How can an antibody cover exposed leucine and phenylalanine side chains when arginines and aspartates lie right beside them? Hiding a nonpolar group from water is generally favorable, but hiding a charge is costly unless it finds a partner. This site on a protein adenylyltransferase asks an antibody Fv to deal with both at once.

The target sequence, possibly a single domain of the enzyme, is: MRRDAALKILREHKQELEGRYGVTRLGIFGSVARDEAAEDSDVDVVVEMAPDLFGRASLKEELETILGAKVDLVRYWRRMNHYLKRRIDMEAHYV

The starting Fv is: VH: EVKLEESGGGLVQPGRSMKLSCVASGFTSSDNAVNWVRQSPEKGLEWIAQIYKNPQDEETYYSDSVKGRFTISRDDSKSSVYLQMKNLRSEDMGIYYCTWLQGLTENWGQGTSVTVSS VL: DVVMTQTPLSLPVSLGDQASISCRSSQSLLKEPKINLIHWYLQKPGQSPKLLIHRLSNRASGVPDRFSGSGSGTDFTLKISRVEAEDLGVYFCSQSLNGQITFGGGTKLELK

A model of the two together, with the target as the first chain:
């Protein structure tokens, strides 16, 4: 999936996702964000949201539907893996 | 269909340690959340710990009653989740279930019994 | 810790009755934007608990629509519109505020 296509889809659905799941920031990172993704690559999605076990699971499924691709959903939070945090801080494209 | 089997329970003296295992079989995804929940006649259902994981990160959460004494961990190559319990107390006695949330489907194991007695 | 208090402890019913089980939390479970982090489980005799309802009113897969959850803030209700034999067992509410989970003490739904 191309970066601009992924961002367009997320932008179109952002308001619904904010209302339904309490998402305060929504973006992509990883190979799709670098425009280096293979056709079958997962889409790395980063969100800011409060912990919500069932809501996070539902959000992942909805993102997979609207993007038409497998999604790796990562919550941005204070105690996240340091290398992952640095990578997101450098690469992420937020909508 | 995911099936869960807990093991490692038994009789343990107060102050000692025990490690529980939860093995998943059947199809599992790389993105899931696993909880340990215990059940006793006196306290009913008590959530103990959670580990959420996707390929890039993991998050762990602990109940205040076990924080600092118990550690949840996972080994994806073995489809296993562990609960390391240290400094066991009589109030830790009960049946320990693992639960596995994949999508919105939550599976529970049969449980393994932990008895804390001298 | 958020304390979850269920009433009644035991609820005798006849098949076909409507049943209501109450759950009260010691803190508001309302999370912006208007999401209540309360869940309901059923444990049938000799079985592990099963999820019925998550986040107030969302039925888990395969759960009949005779089960409904409602409430807000600190007061929540599970209703069963027409009790069937398969509905008998112990019902638990739980909350998941701030990544912490606590359960109510349970309500036993049993035949008169």
């Amino acid at each position: 999936m191309r970066r601009d296509a992924a961002l367009k889809i997320l932008r179109e659905h952002k308001q619904e996702l904010e209302g339904r799941y309490g998402v305060t920031r929504l973006g992509i990172f990883g190979s799709v964000a670098r425009d280096e993704a293979a056709e079958d690559s997962d889409v790395d999605v980063v969100v800011e949201m409060a912990p919500d076990l069932f809501g996070r699971a539902s959000l992942k499924e909805e993102l997979e539907t609207i993007l038409g691709a497998k999604v790796d959903l990562v919550r941005y939070w204070r105690r996240m893996n340091h290398y992952l945090k640095r990578r997101i801080d450098m690469e992420a494209h937020y909508v | 269909e995911v099936k869960l089997e807990e093991s490692g329970g038994g009789l343990v003296q107060p102050g000692r340690s025990m490690k529980l295992s939860c093995v998943a079989s059947g199809f599992t995804s790389s993105d899931n959340a696993v909880n340990w929940v215990r059940q006793s006649p006196e306290k009913g259902l008590e959530w103990i710990a959670q580990i959420y994981k996707n390929p890039q990160d993991e998050e762990t959460y602990y109940s205040d009653s076990v924080k600092g004494r118990f550690t949840i961990s996972r080994d994806d190559s073995k489809s296993s989740v562990y609960l390391q319990m240290k400094n066991l107390r009589s109030e830790d006695m009960g049946i320990y279930y693992c639960t596995w949330l994949q999508g919105l489907t939550e599976n529970w194991g049969q449980g393994t019994s932990v008895t804390v007695s001298s | 810790d958020v304390v979850m208090t269920q009433t009644p402890l035991s609820l005798p019913v006849s098949l076909g009755d409507q049943a209501s089980i109450s759950c009260r939390s010691s803190q508001s479970l309302l999370k912006e934007p208007k999401i209540n982090l309360i869940h309901w489980y059923l444990q049938k005799p000799g079985q592990s608990p099963k999820l019925l309802i998550h986040r107030l009113s969302n039925r888990a897969s395969g759960v009949p629509d005779r089960f409904s959850g409602s409430g807000s803030g600190t007061d929540f209700t599970l209703k069963i519109s027409r009790v069937e034999a398969e509905d008998l067992g112990v019902y638990f509410c739980s909350q998941s505020l701030n990544g912490q989970i606590t359960f109510g003490g349970g309500t036993k739904l049993e035949l008169k």

Binder residues carry H: for the heavy chain or L: for the light chain, and target residues have no prefix. Numbering runs sequentially along each chain, not by an antibody scheme. Each candidate is built from and compared with the parent, the best design so far. All structures and outcomes here are computed predictions, untested by experiment.

Do H:L104A and L:G99Q make the binder–target association less stable? No, predicted stability is about the same, and the parent stays. H:Leu104 in CDR-H3 rests against Phe54 and Ser58, whereas alanine hardly reaches the target. L:Gln99 in CDR-L3 makes fuller contact with Pro51, while H:Glu59 and H:Tyr61 lose their polar links to Arg75. The gains and losses may offset each other.

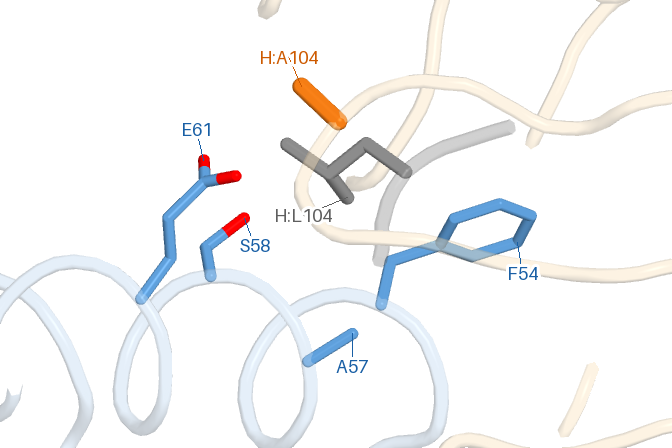
H:L104A near Phe54, Ala57, Ser58 and Glu61, with the old side chain gray, the new one orange and target residues blue. Dashes in these pictures mark polar contacts in a single prediction; some don't hold up in repeat predictions, and the text doesn't count them.

How would you rate H:E59K with H:L104F: helps, hurts, or neutral? It hurts badly in the prediction. In the parent, H:Glu59 in CDR-H2 forms salt bridges with Arg56 and Arg75 and lies against Trp77. The candidate cannot be placed reliably on the target. Repulsion between lysine and those arginines is a likely cause, though the bulkier H:Phe104 may contribute.

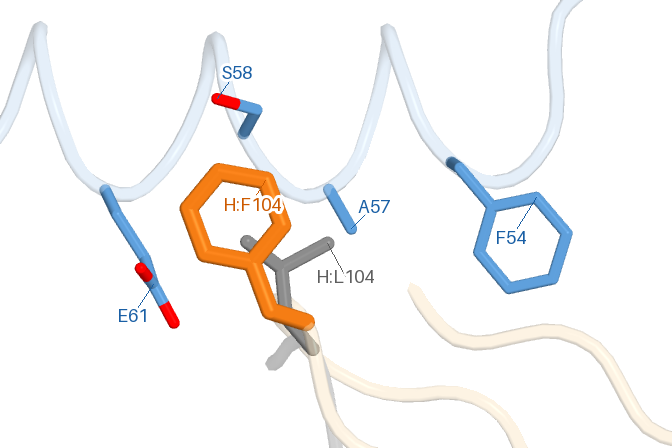
H:L104F laid onto the parent's pose, near Phe54, Ala57, Ser58 and Glu61.

What happens to binding if we go with H:Y52P and L:R55G? Predicted binding gets much weaker. H:Tyr52 lies against Arg56, and L:Arg55 in CDR-L2 covers Phe54 and Gly55; neither replacement keeps a steady contact. Hydrogen bonds from H:Asn54 to the Leu73 backbone and from H:Gln56 to Asp44 also disappear, suggesting that CDR-H2 is disturbed.

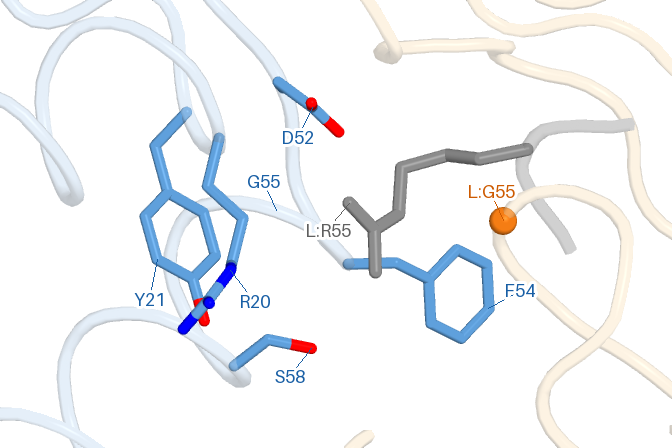
L:R55G with Asp52, Phe54, Gly55 and Ser58.

Do H:E59V and L:G99V make the association less stable? Yes, the modelled association becomes less stable. H:Val59 cannot pair with the arginines and only grazes Trp77, while L:Val99 engages Pro51 no better than glycine. The hydrogen bonds to Leu73 and Asp44 are lost too. New heavy-chain contacts with Leu53 and Arg56 apparently fail to replace these polar interactions.

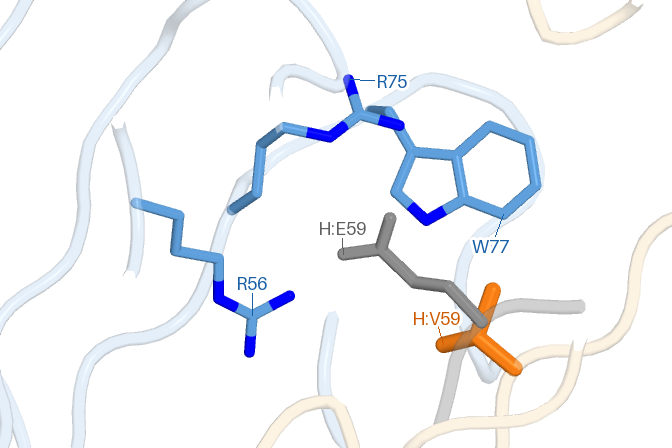
H:E59V with Arg56, Arg75 and Trp77.

Does H:A33M with L:R55K help, hurt, or make no difference? It is predicted to hurt greatly. H:Met33 in CDR-H1 reaches Leu53 and Arg56, where alanine only brushes Leu53. L:Lys55 gains a salt bridge with Asp52 but gives up arginine's contact with Phe54 and Gly55. Uncovering that patch may cost more than the bridge returns, or methionine may crowd the interface.

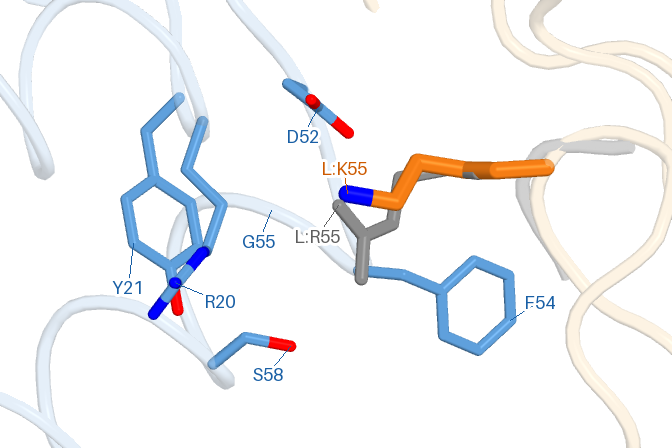
L:R55K beside Asp52, Phe54 and Gly55.

What happens to binding with H:Q56Y and H:E106F? It is expected to weaken. H:Tyr56 keeps glutamine's contacts with Phe29, Leu84 and Asp44 and adds Val74, but drops the hydrogen bond to Arg87. H:Phe106 settles against Phe54, which glutamate scarcely touches, while H:Leu104 loses contact with that ring. The new aromatics may displace existing packing as well as add their own.

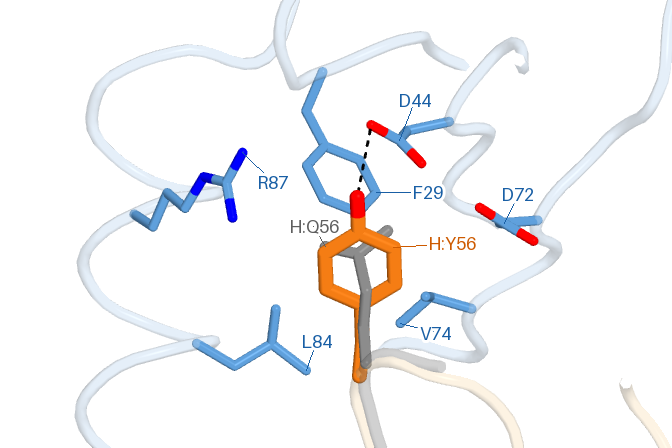
H:Q56Y among Phe29, Asp44, Val74, Leu84 and Arg87.

Do H:E59G and L:R55W destabilize the association? Yes, it is computed to be far less stable, and no dependable binding arrangement emerges. Glycine removes the carboxylate that pairs with Arg56 and Arg75, and tryptophan puts a rigid ring where a flexible arginine lies over Phe54 and Gly55. Either change could be responsible.

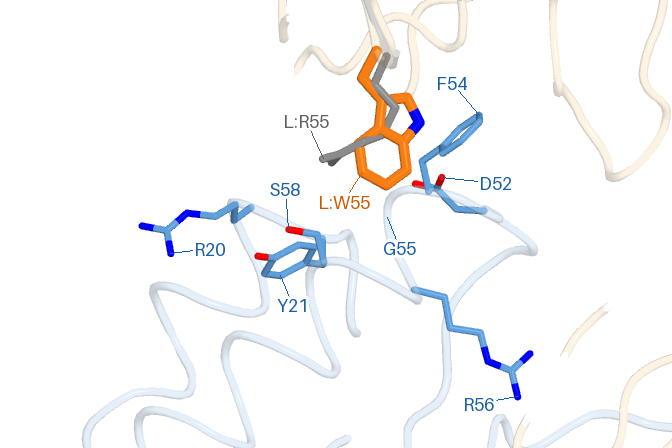
L:R55W laid onto the parent's pose, near Tyr21, Asp52, Phe54 and Gly55.

Is H:Y52D with L:K31N helpful, harmful, or neutral? Harmful, by prediction. H:Asp52 touches Leu53 and replaces tyrosine's packing against Arg56 with a salt bridge, but H:Glu59 loses its own bridge to that arginine. The new acid may simply compete for an occupied partner. In CDR-L1, L:Asn31 is as peripheral as the lysine it replaces, and L:Pro33 loses contact with Gly19.

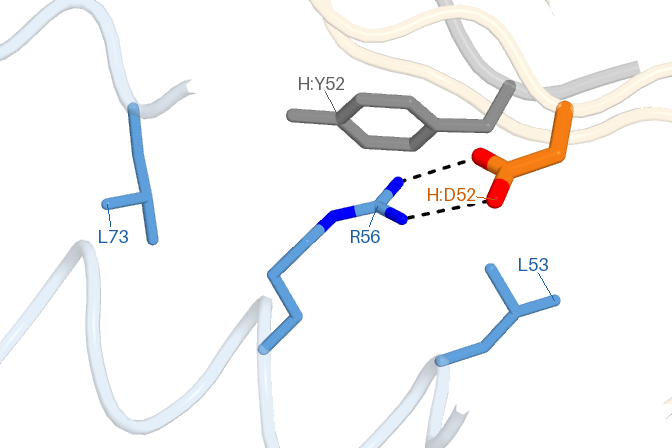
H:Y52D with Leu53, Arg56 and Leu73.

What becomes of binding with H:S30F and H:L101I? Modelled binding gets much weaker. Neither H:Ser30 nor H:Phe30 holds the target, and H:Ile101 touches Leu53 and Phe54 just as leucine does, so the direct contacts do not explain the drop. One clue is that L:Arg55 leaves Phe54 for Asp52. Isoleucine's branch near the backbone might upset the packing around that ring.

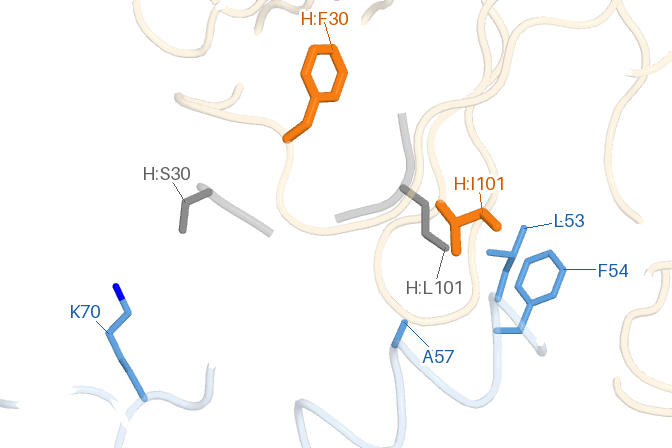
H:L101I and H:S30F with Leu53, Phe54, Ala57 and Lys70.

Do H:N35Y and L:G99L make the association less stable? Yes, predicted stability falls sharply. H:Tyr35 in CDR-H1 presses against Leu53 and L:Leu99 against Pro51, where the parent makes only glancing contact, and H:Tyr61 gains Trp77. These gains offer no explanation for the loss, though there may be too little room for one or both larger side chains.

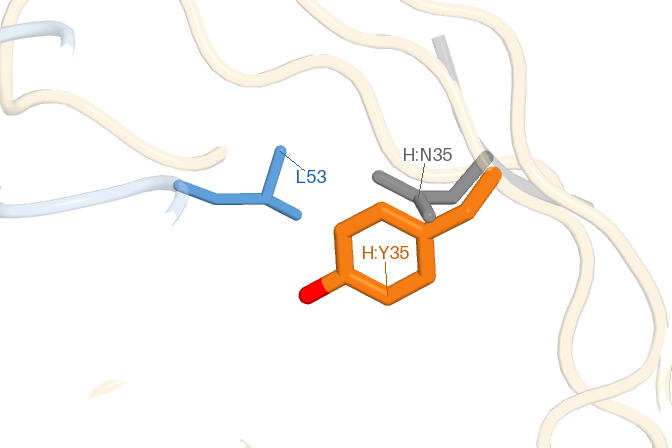
H:N35Y beside Leu53.

How do H:D31I and H:E59D rate: helpful, harmful, or neutral? They harm predicted binding. H:Ile31 loses aspartate's contact with Lys60. H:Asp59 still pairs with Arg56 but no longer holds Arg75 or Trp77, and CDR-H2 loses its hydrogen bonds to Leu73 and Asp44. Glutamate's reach probably matters along with its charge, although the two mutations cannot be separated here.

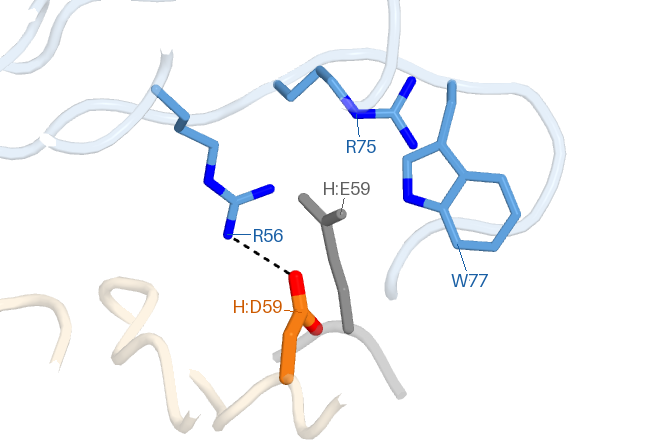
H:E59D with Arg56, Arg75 and Trp77.

What happens if we go with H:E59K and L:L37F? Computed binding gets far weaker, with no trustworthy placement on the target. Lysine again replaces the acid facing Arg56 and Arg75, which makes charge reversal the common suspect. We therefore learn little about phenylalanine in place of L:Leu37, the CDR-L1 residue lying against Asp52.

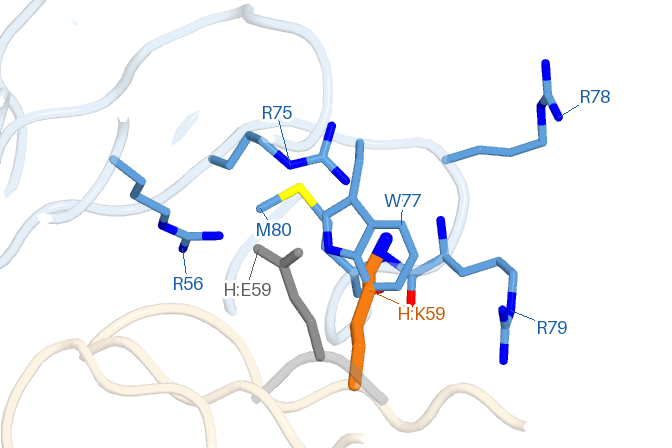
H:E59K laid onto the parent's pose, near Arg56, Arg75, Trp77 and Arg78.

Do H:Q56L and L:L37R make the association less stable? No, the predicted association becomes more stable, and this candidate becomes the parent. H:Leu56 gives up hydrogen bonds to Asp44 and Arg87 and nestles against Phe29, Asp44, Asp72 and Val74. L:Arg37 keeps leucine's contact with Asp52 and adds a salt bridge. Nearby, L:Arg55 gains a hydrogen bond to Ser58, and H:Leu104 reaches Glu61. Both mutations plausibly improve the chemical match, offering a nonpolar group to Phe29 and Val74 and a countercharge to Asp52, but neither is tested alone.

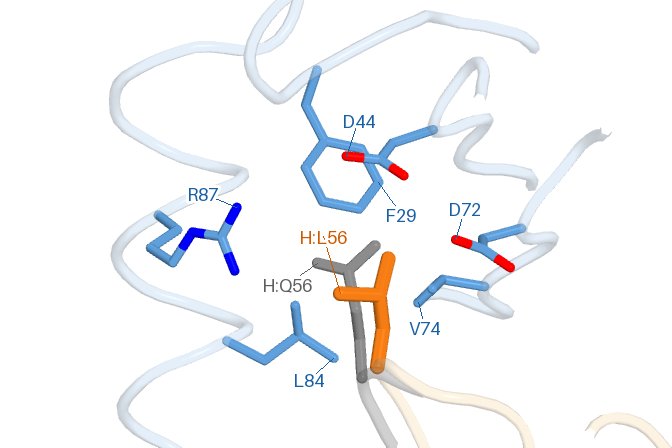
H:Q56L among Phe29, Asp44, Asp72, Val74 and Leu84.

Does H:G103S with L:I35V help, hurt, or come out neutral? It is neutral in the prediction, so neither mutation is kept. H:Ser103, like glycine, only skims Glu61. L:Ile35 sits against Arg20 and Tyr21, which the shorter valine hardly reaches. This part of the interface seems to tolerate a small loss of packing.

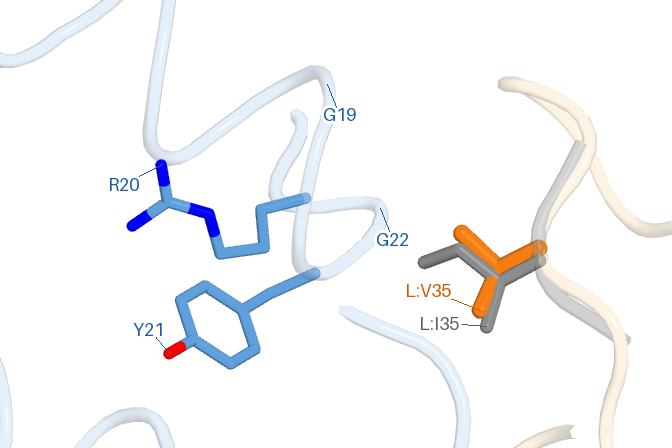
L:I35V with Gly19, Arg20, Tyr21 and Gly22.

What happens to binding with H:N54G and L:I35L? Predicted binding improves, and both mutations enter the parent. L:Leu35 shifts its contact from Arg20 and Tyr21 to Tyr21 and Gly22. H:Gly54 surrenders the hydrogen bond to the Leu73 backbone, and H:Leu56 draws away from Asp44 and Asp72. The contacts show no obvious gain. Leucine may fit its patch better, or glycine may relax CDR-H2 and spare those acids a nonpolar neighbor.

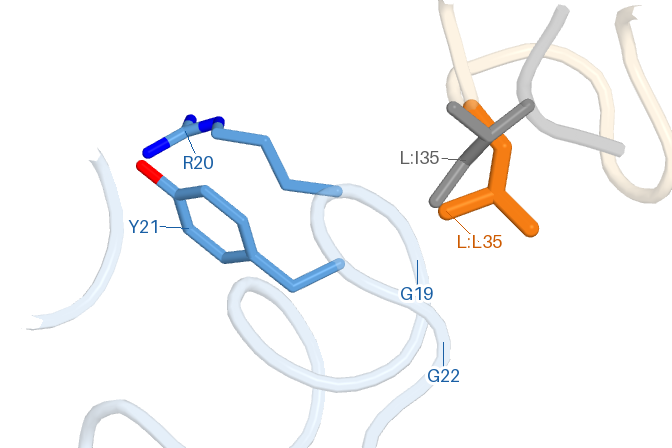
L:I35L with Gly19, Arg20, Tyr21 and Gly22.

Do H:L56P and L:S96E make the association less stable? No, computed stability is about the same, and the parent is retained. H:Pro56 trades leucine's packing against Phe29 and Leu84 for a backbone hydrogen bond to Asn81, while Asp72 loses H:Pro55 and pairs with H:Lys53. In CDR-L3, where serine hardly meets the target, L:Glu96 lies against Asp52 and Leu53 and hydrogen-bonds to the Leu53 backbone, although its charge sits close to that of Asp52. A gain on one chain could be masking a loss on the other.

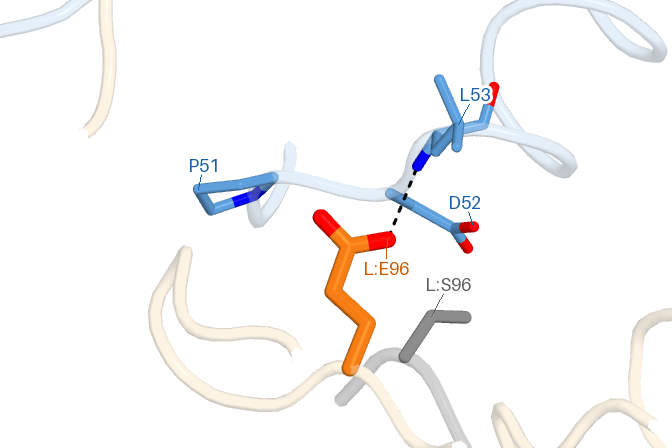
L:S96E with Pro51, Asp52 and Leu53.

How would you rate L:E32K with L:S96E: helps, hurts, or neutral? It helps predicted binding, and both mutations are carried forward. L:Glu96 makes the same contacts as in the previous candidate, now with H:Leu56 in place, and L:Arg55 gains packing against Tyr21 and Gly55. The backbone hydrogen bond may outweigh repulsion from Asp52, perhaps softened by L:Arg37. L:Lys32 makes no lasting contact, but it replaces an acid that grazes Glu18, so it could contribute through longer-range electrostatics.

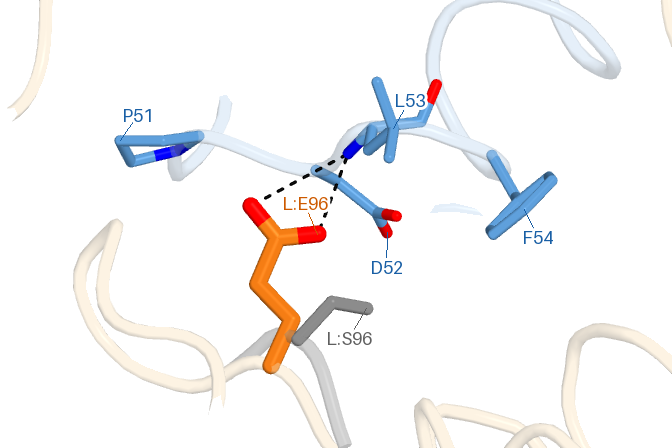
L:S96E with Pro51, Asp52, Leu53 and Phe54.

What happens to binding if we go with H:N35Y and H:L101V? It is predicted to weaken, so the parent stands. H:Tyr35 again makes fuller contact with Leu53, while the shorter H:Val101 loses Leu53 and keeps Phe54. H:Leu104 shifts to Phe54, leaving Ala57, Ser58 and Glu61. Tyrosine seems a poor substitute for the original CDR-H3 packing.

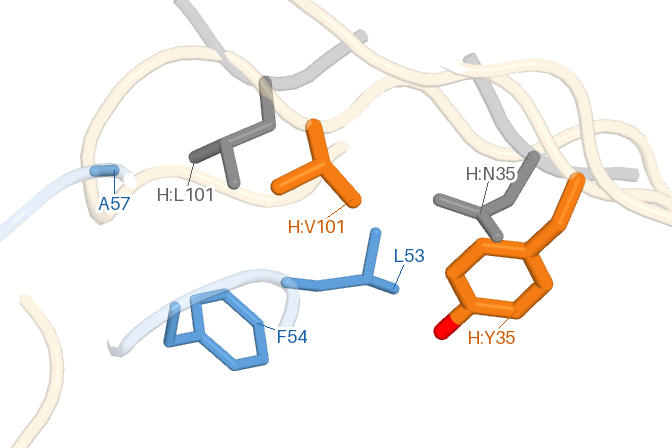
H:L101V and H:N35Y with Leu53, Phe54 and Ala57.

The best design overall carries H:N54G, H:Q56L, L:E32K, L:I35L, L:L37R and L:S96E, and is predicted to bind far better than the start, with a confidently modelled interface.

Its sequence is: VH: EVKLEESGGGLVQPGRSMKLSCVASGFTSSDNAVNWVRQSPEKGLEWIAQIYKGPLDEETYYSDSVKGRFTISRDDSKSSVYLQMKNLRSEDMGIYYCTWLQGLTENWGQGTSVTVSS VL: DVVMTQTPLSLPVSLGDQASISCRSSQSLLKKPKLNRIHWYLQKPGQSPKLLIHRLSNRASGVPDRFSGSGSGTDFTLKISRVEAEDLGVYFCSQELNGQITFGGGTKLELK

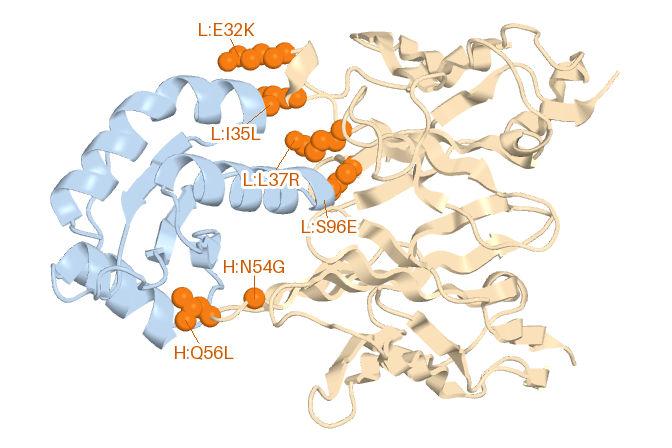
The final complex, with the target pale blue, the binder pale orange and side chains that differ from the start as orange spheres.

What, then, does this target want from a binder? Around Leu53 and Phe54, the predictions favor a close-fitting cover: H:Leu101 against both, L:Arg55 across Phe54 and Gly55, and L:His39, L:Leu51 and L:His54 around the ring. They favor countercharges with enough reach, namely H:Glu59 for Arg56 and Arg75 and L:Arg37 for Asp52, with H:Tyr52 lying against Arg56. They also favor aliphatic side chains on the flanking patches, H:Leu56 at Phe29, Val74 and Leu84 and L:Leu35 at Tyr21, and a hydrogen-bond acceptor, L:Glu96, at the Leu53 backbone.

The predictions disfavor candidates that shorten, neutralize or reverse the acid at H:Glu59, replace L:Arg55 or H:Tyr52, swap H:Leu101 for a beta-branched residue, or put tyrosine in place of H:Asn35. Because the mutations come in pairs, each preference is an inference. Added bulk or a new salt bridge repeatedly accompanies weaker predicted binding here, so weigh any new contact against what it displaces.